# Fitting a minibinder to a basic site on a DNA-binding protein

How does a small helical protein hold on to a surface where long, positively charged side chains alternate with alanines, prolines and exposed backbone? It has to offer complementary charges, cover shallow nonpolar patches and reach backbone groups, all from one scaffold. Here the surface belongs to a DNA-binding protein from Actinomycetota, possibly a single domain of it, and the partner is a 90-residue minibinder.

Target sequence: MAKKSPAKIKKLAAEAKRIAAANREEKRAANSTPHGNDSSDLERYESVDGTWREIGLSAPARRALIDEGLFELSDLRKMSLAALKELHGMGPNAVRILVAEMKRADLTFRK

Starting binder: SGLKDALIDQIKLFVKDGEISEKDGEKMISILSKYENNDFEKIYDDLGNFLDEKMNEADENGDEDLPEILMDAWDIFKLIIKEYEELAAQ

Predicted starting complex, target first:
């Protein structure tokens, strides 16, 4: 196994930034087409995010869950807490809410 | 060095590229100044909560680009925190 170092972490972060920027540009280009615009994406999320809205999750966190195919609280049994924390757009406040709601419903994340 | 320097360097890159405002960059650096390099969970929580609030503000304001930029920044900051936490555990 390759040993990690500050220099390697810096290179990993720089590469991740470059890839993220390229992906944003691809999304922007795709949204200039009739079926890929921002209005269509917003309507898609709003049609299926009701559970997440009811428990008070922010829009980025709701979109992160929807993008993973998670539409209701019981779906989180398929995902570990570590994986939840890694989701794109998932902040600590959203994680705290979800952990509390899972406990309240007597549900557990995947181990 | 350490985790804080790595995060500060990355924050400065986002500011230099015009993706994150100078004001927000300064606030994130100020947040980091409260902690030590091995305060992984505290840094994750405080930095993440700041970014989460900014993502919500941008989304509520109808900004089409900024929420995605901030989400990508948070992913990268999480990556850096994770890598340094793993390095410390070796």
């Amino acid at each position: 196994m390759a040993k990690k170092s500050p220099a390697k972490i810096k290179k990993l972060a720089a590469e991740a930034k470059r890839i993220a920027a390229a992906n944003r540009e691809e999304k922007r280009a795709a949204n200039s087409t009739p079926h890929g615009n921002d209005s269509s994406d917003l309507e898609r999320y709003e049609s299926v995010d009701g559970t997440w809205r009811e428990i008070g999750l922010s829009a980025p966190a709701r979109r992160a869950l929807i993008d993973e195919g998670l539409f209701e609280l019981s779906d989180l049994r398929k995902m570990s807490l570590a994986a939840l924390k890694e989701l794109h757009g998932m902040g600590p406040n959203a994680v705290r809410i979800l952990v509390a709601e899972m406990k309240r419903a007597d549900l557990t994340f995947r181990k | 060095s350490g985790l804080k320097d790595a995060l500060i360097d990355q924050i400065k890159l986002f500011v230099k590229d015009g993706e994150i405002s100078e004001k927000d960059g300064e606030k994130m650096i100020s947040i980091l100044s409260k902690y030590e390099n091995n305060d992984f969970e505290k840094i994750y929580d405080d930095l993440g909560n700041f970014l989460d609030e900014k993502m919500n503000e941008a989304d509520e304001n109808g900004d089409e680009d900024l929420p995605e930029i901030l989400m990508d920044a948070w992913d990268i900051f999480k990556l850096i925190i994770k890598e340094y936490e793993e390095l410390a555990a070796q």

All structures and effects described here come from a structure prediction model rather than from measurement, so real binding may differ.

At the start, binder helix 4 runs along the target's N-terminal helix and also meets the loop around target H88. Binder helix 3 lies by target P92, and binder helix 1 approaches target K17. Each variant makes one change to the reference, meaning the best design so far, which is initially the starting binder.

## Helix 3 and the ends of helix 4

How does binding shift, if at all, with M55->Q? It is predicted to stay about where it is. Binder M55, in helix 3, has no persistent contact with the target, and neither does glutamine. Binder E68 stops packing against target R24, and binder M71 against target G89, at no evident cost. Methionine stays.

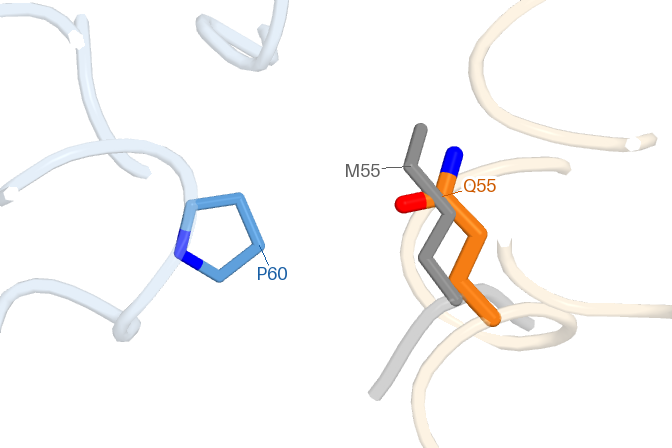
M55->Q near target P60, with the old side chain in gray, the new one in orange and target residues in blue. Only one of the repeated predictions is pictured each time, with dashes for its possible hydrogen bonds; some don't hold up in repeat predictions, and the text doesn't count them.

Does E83->Q strengthen or weaken the complex? In the prediction, it does neither. Binder E83, late in helix 4, rests against target K4, I9 and L12 and forms a salt bridge with the lysine. Glutamine keeps the nonpolar contacts and loses K4, which suggests that this charge pair contributes little. The reference is unchanged.

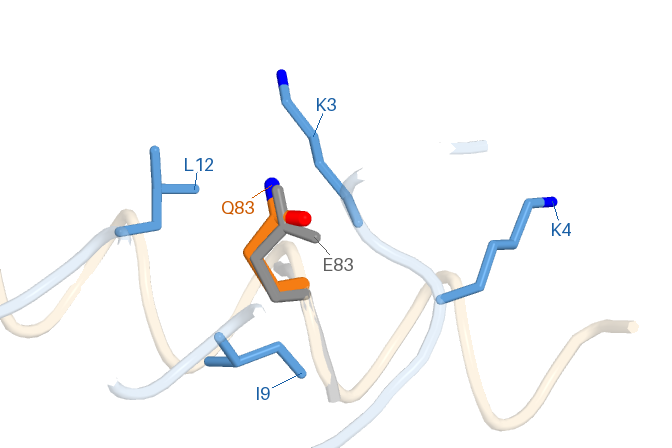
E83->Q with target K3, K4, I9 and L12.

Is G48->A affinity-enhancing, affinity-reducing or affinity-neutral? It is predicted to be affinity-reducing. Binder G48, in helix 3, only grazes target P92, whereas alanine packs against it. However, binder Y44 loses its own contact with P92, and binder E68 and D72 no longer pack against target R24. Gains elsewhere, including a salt bridge from binder D9 to target K10, do not compensate. Glycine, which is kept, probably allows a closeness that even a methyl group disturbs.

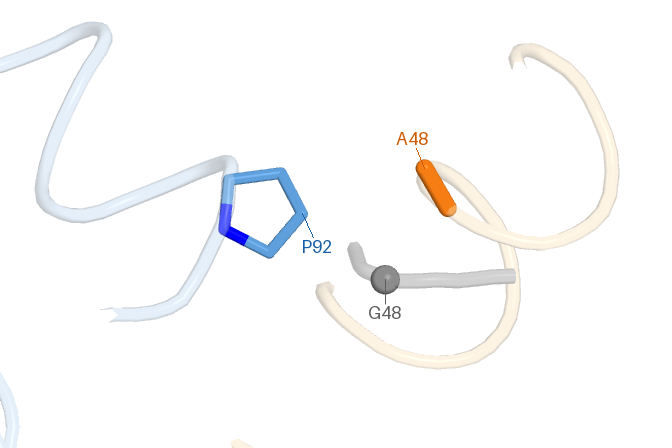
G48->A beside target P92.

Following E64->L, how does the binder compare with the reference? It is expected to bind comparably. In these models, neither glutamate nor leucine at this early position in helix 4 holds a lasting contact with the target. The added hydrophobic surface apparently finds nothing to cover, and E64 remains.

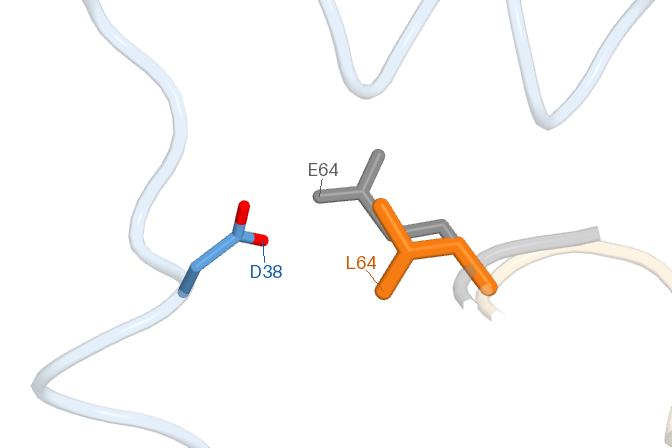
E64->L, shown with target D38.

## Along the face of helix 4

How does M71->F alter the interaction with the target? The modelled interaction is diminished. Binder M71 lies against target P60, H88 and G89, and phenylalanine meets the same residues. The losses occur elsewhere: binder K78's hydrogen bond to the backbone of target K85, binder D72's packing against target R24, and binder E86's salt bridge to target K4. A rigid ring may displace the helix where flexible methionine adapts. The change is dropped.

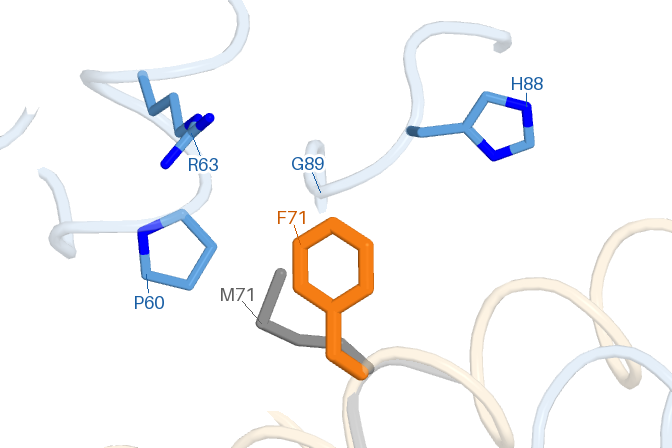
M71->F among target P60, R63, H88 and G89.

Which way, if any, does binding move with D75->V? Predicted binding moves downward. Binder D75 packs against target H88 and hydrogen-bonds to it, while valine makes no stable target contact. Its side chain cannot form hydrogen bonds, so the loss of the histidine's polar partner is the likely cause, although contacts near the target's N-terminus also rearrange. Aspartate is retained.

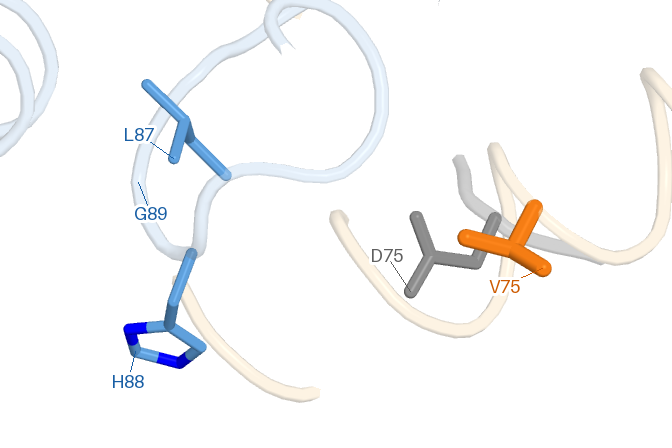
D75->V facing target L87, H88 and G89.

Is the complex stronger or weaker with E86->F? Neither, according to the model. Binder E86 gives up its salt bridge with target K4, and phenylalanine settles against target M1 and K3. Binder L87 also moves from target K4 to K3. This end of the target seems able to trade one set of contacts for another, and the reference stands.

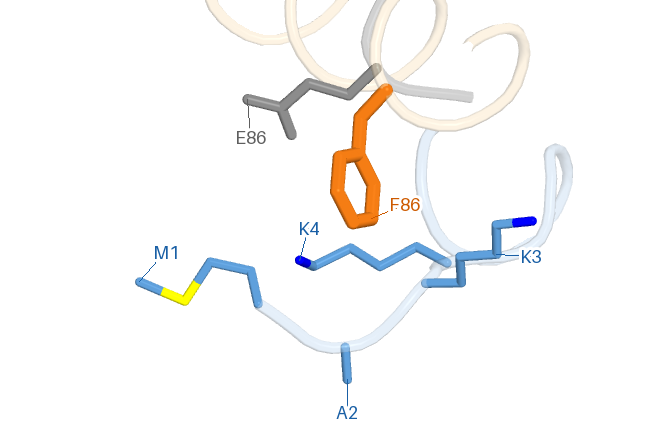
E86->F with target M1, A2, K3 and K4.

Does D72->Y count as enhancing, reducing or neutral for affinity? It is predicted to reduce affinity greatly. Binder D72 sits against target A20 and R24 and forms a salt bridge with the arginine. With tyrosine, the model cannot place the binder reliably, so there are no new contacts to interpret. Removing the charge and inserting a large ring in mid-interface could both be harmful, and this variant cannot separate the two. D72 stays.

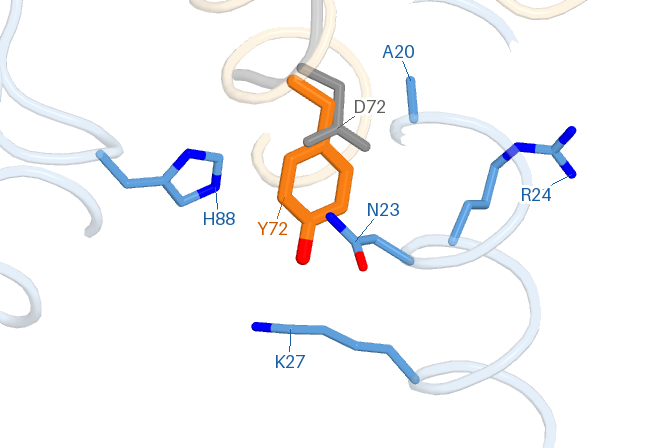
D72->Y with target A20, N23, R24, K27 and H88.

After M71->H, how does the binder measure up to the reference? It is expected to bind worse. Histidine keeps the contacts with target P60, H88 and G89 and even adds a hydrogen bond to H88. Binder Y44 gains a hydrogen bond to the backbone of target K85, but binder K78 loses its own, and binder D72 stops packing against target R24. Phenylalanine causes those same losses, suggesting that ring shape is the difficulty regardless of polarity. Methionine is kept.

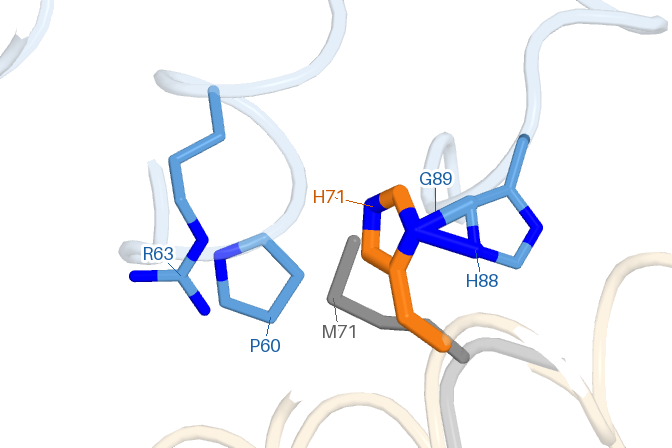
M71->H among target P60, R63, H88 and G89.

What does P67->L do to the interaction? The predicted interaction is enhanced. Binder P67, early in helix 4, has no regular contact with the target. Leucine brushes target P60 and R63, and nearby binder E64 gains a salt bridge with R63. Such light contact may not be the whole explanation: leucine also restores the backbone NH that proline lacks and generally suits a helix better, so it may help position this segment. This variant becomes the reference.

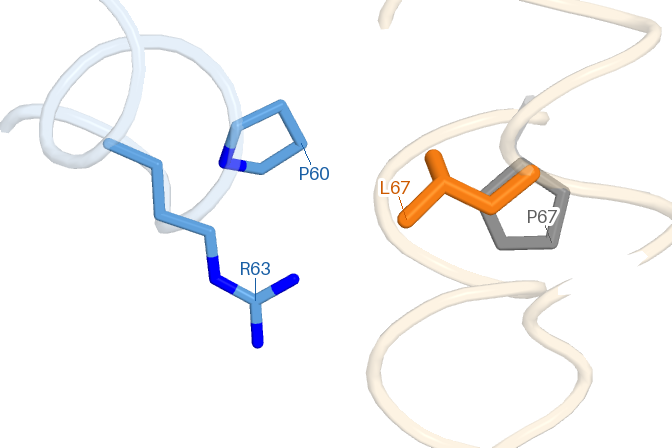
P67->L near target P60 and R63.

## The binder's C-terminus and helix 1

Does binding shift with Q90->W, and in which direction? No appreciable shift is predicted. Binder Q90, the last residue, only skims target K3 and K4, and tryptophan finds no lasting partner. Binder E86 and L87 lose their contacts with target K4 without an evident penalty. A large side chain seems to offer little at this chain end, and the change is not kept.

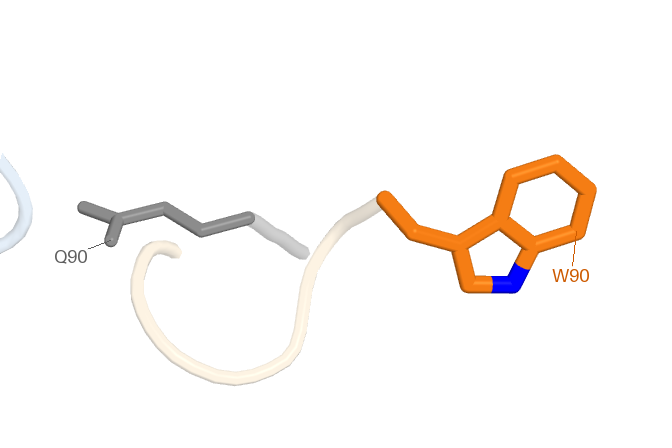
Q90->W, with the old binder laid onto the new pose and no target residue near enough to draw.

Does F14->L tighten or loosen the complex? It is computed to do neither. Binder F14, in helix 1, packs against target K17, which leucine only just reaches. The ring's contact appears dispensable, perhaps because other binder residues also engage that lysine. The reference keeps F14.

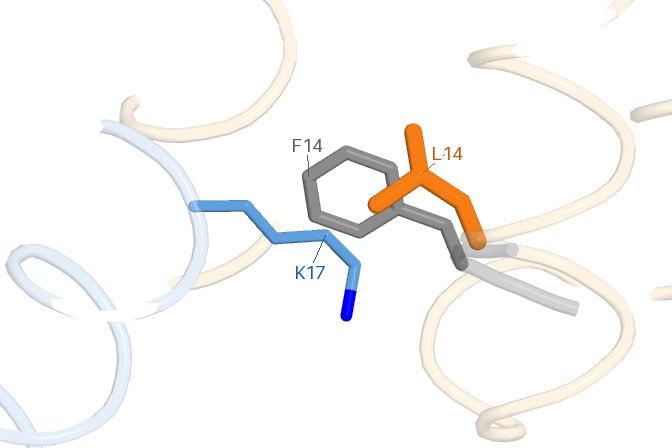
F14->L beside target K17.

## Helix 3 and the turn around target G91

Is D52->E enhancing, reducing or neutral for affinity? It is predicted to be affinity-enhancing. Binder D52 packs against target G91. Glutamate keeps that contact, adds packing against target N93 and hydrogen-bonds to the backbone of target N93 and A94.

The charge is the same, so the gain probably comes from the reach of one extra methylene. These target residues lie in the first turn of a helix, where backbone NH groups typically lack partners and suit a carboxylate. The salt bridge from binder E64 to target R63 disappears, yet the design improves. The new reference carries both L67 and E52.

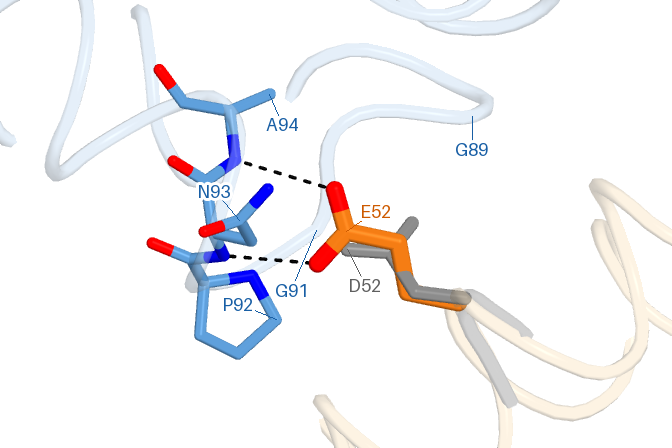
D52->E with target G89, G91, P92, N93 and A94.

## Along the target's N-terminal helix

Following L87->Y in the binder, how does binding compare with the reference? It is predicted to be comparable. Binder L87, near the end of helix 4, lies against target K4 and P6. Tyrosine keeps both and adds target S5, while binder L13 gains packing against target K17. The extra contact at the rim brings no clear benefit, so leucine stays.

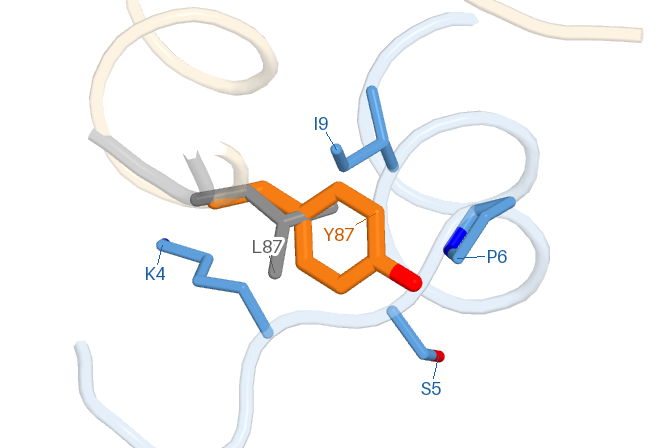
Binder L87->Y with target K4, S5, P6 and I9.

How does L87->W, at the same binder position, alter the interaction? It leaves the modelled interaction about as strong. Tryptophan retains only target P6. Binder E86 loses its salt bridge to target K4 and binder E83 its packing against target L12, while binder D9 pairs with target K10. With leucine, tyrosine and tryptophan faring alike, the position seems tolerant of bulk without rewarding it. The reference holds.

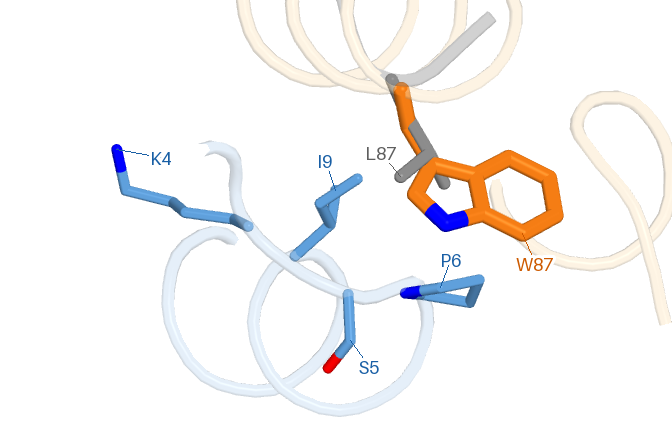
Binder L87->W with target K4, S5, P6 and I9.

How, if at all, does L13->E shift binding? Predicted binding hardly moves. Binder L13, in helix 1, makes only glancing contact with target K17. Glutamate packs against that lysine but forms no salt bridge with it, a reminder that neighbouring opposite charges need not pair. A salt bridge does appear between binder D65 and target R28, without evident gain. The change is set aside.

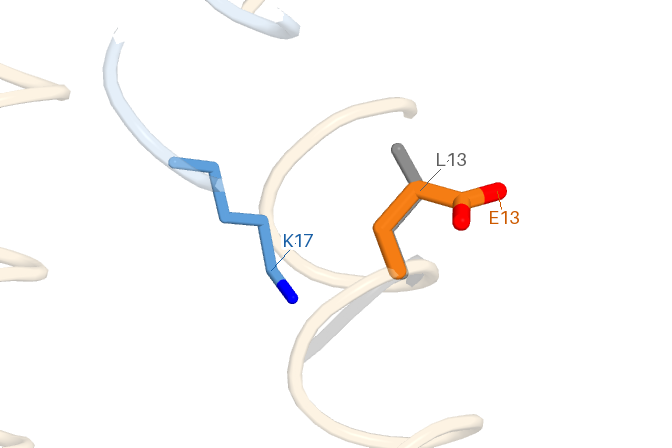
L13->E beside target K17.

Does E83->A strengthen or weaken the complex? Neither effect is predicted. Alanine keeps the contact with target I9 but loses target L12 and K4, including the salt bridge. Elsewhere, binder I76 gains packing against target A13, and binder L13 against target K17. Together with the glutamine variant, this suggests that neither charge nor length is essential at binder position 83. Glutamate remains in the reference.

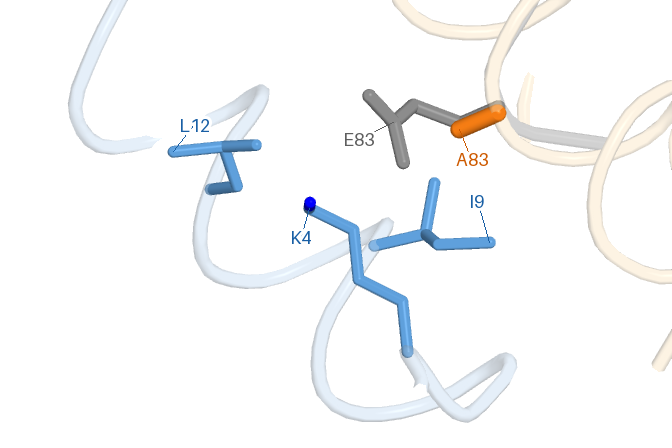
E83->A with target K4, I9 and L12.

## Around target G91 and R24

Would E52->Y be classed as affinity-enhancing, affinity-reducing or affinity-neutral? The model makes it strongly affinity-reducing. Binder E52's hydrogen bonds to the backbone of target N93 and A94 are lost. Tyrosine instead bonds to the backbone of target A61 and G89 and packs against G89 and G91. Other contacts appear too, including binder M55 against target P60, but they do not compensate. The likely reason is that a bulky, neutral phenol cannot replace a carboxylate at the start of the target helix. E52 is kept.

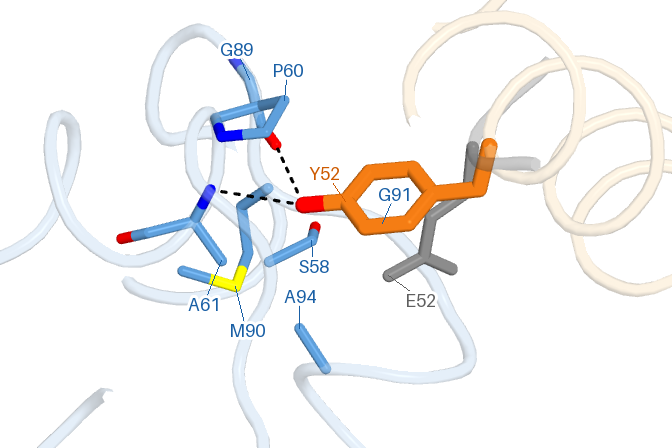
E52->Y with target S58, P60, A61, G89, M90, G91 and A94.

With I69->T, how does the binder fare against the reference? It is expected to bind about equally well. Binder I69, in helix 4, packs against target R24, and threonine preserves that contact while adding a hydrogen bond. The new bond may simply offset the smaller nonpolar surface, or replace a bond to water. The change is not carried forward.

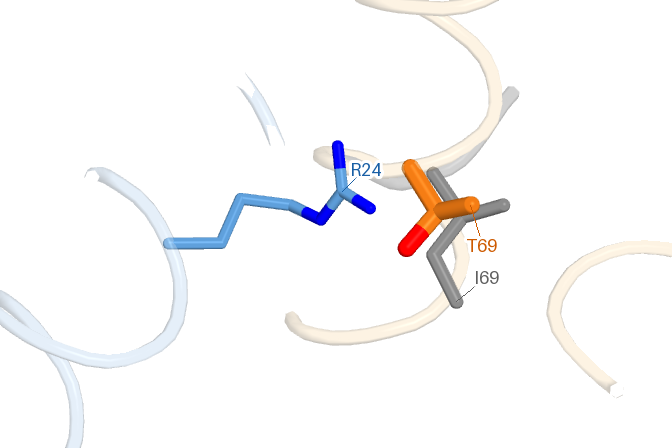
I69->T beside target R24.

## The whole interface

Which design is best overall? It is the one carrying P67->L + D52->E, which is predicted to bind far better than the starting binder.

Final binder: SGLKDALIDQIKLFVKDGEISEKDGEKMISILSKYENNDFEKIYDDLGNFLEEKMNEADENGDEDLLEILMDAWDIFKLIIKEYEELAAQ

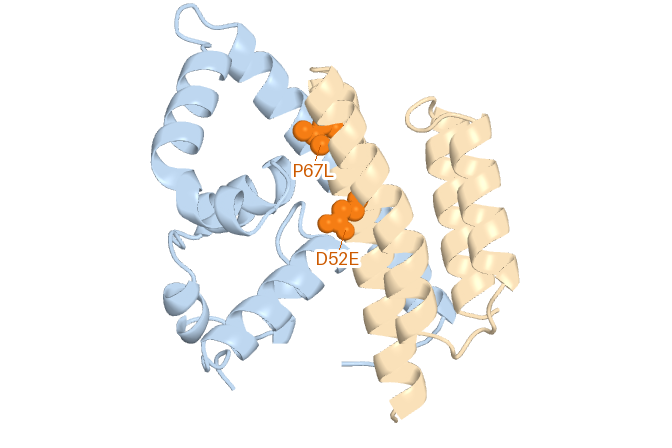
The final complex, with the target in pale blue, the binder in pale orange and the side chains from P67->L + D52->E as orange spheres.

What does this target want from a binder? The predictions favor acidic side chains at particular binder positions: glutamate at 52 to reach the backbone of target N93 and A94, aspartate at 72 to pair with target R24, and aspartate at 75 to hydrogen-bond with target H88. Around them, they favor glycine at 48 opposite target P92, flexible methionine at 71 against target H88 and G89, and leucine over proline at 67. Binder W74 and K78 also bond to the target backbone, and binder I76, L79 and I80 cover its N-terminal helix, although no variant tests these residues.

The changes to avoid, by the same predictions, are tyrosine at binder position 52 or 72 above all, followed by rings at 71, valine at 75 and alanine at 48. The changes tried in helix 1 and near the binder's C-terminus make little computed difference, even when they add contacts. What the models reward is a close fit in the middle of the site, with each carboxylate long enough to reach its partner.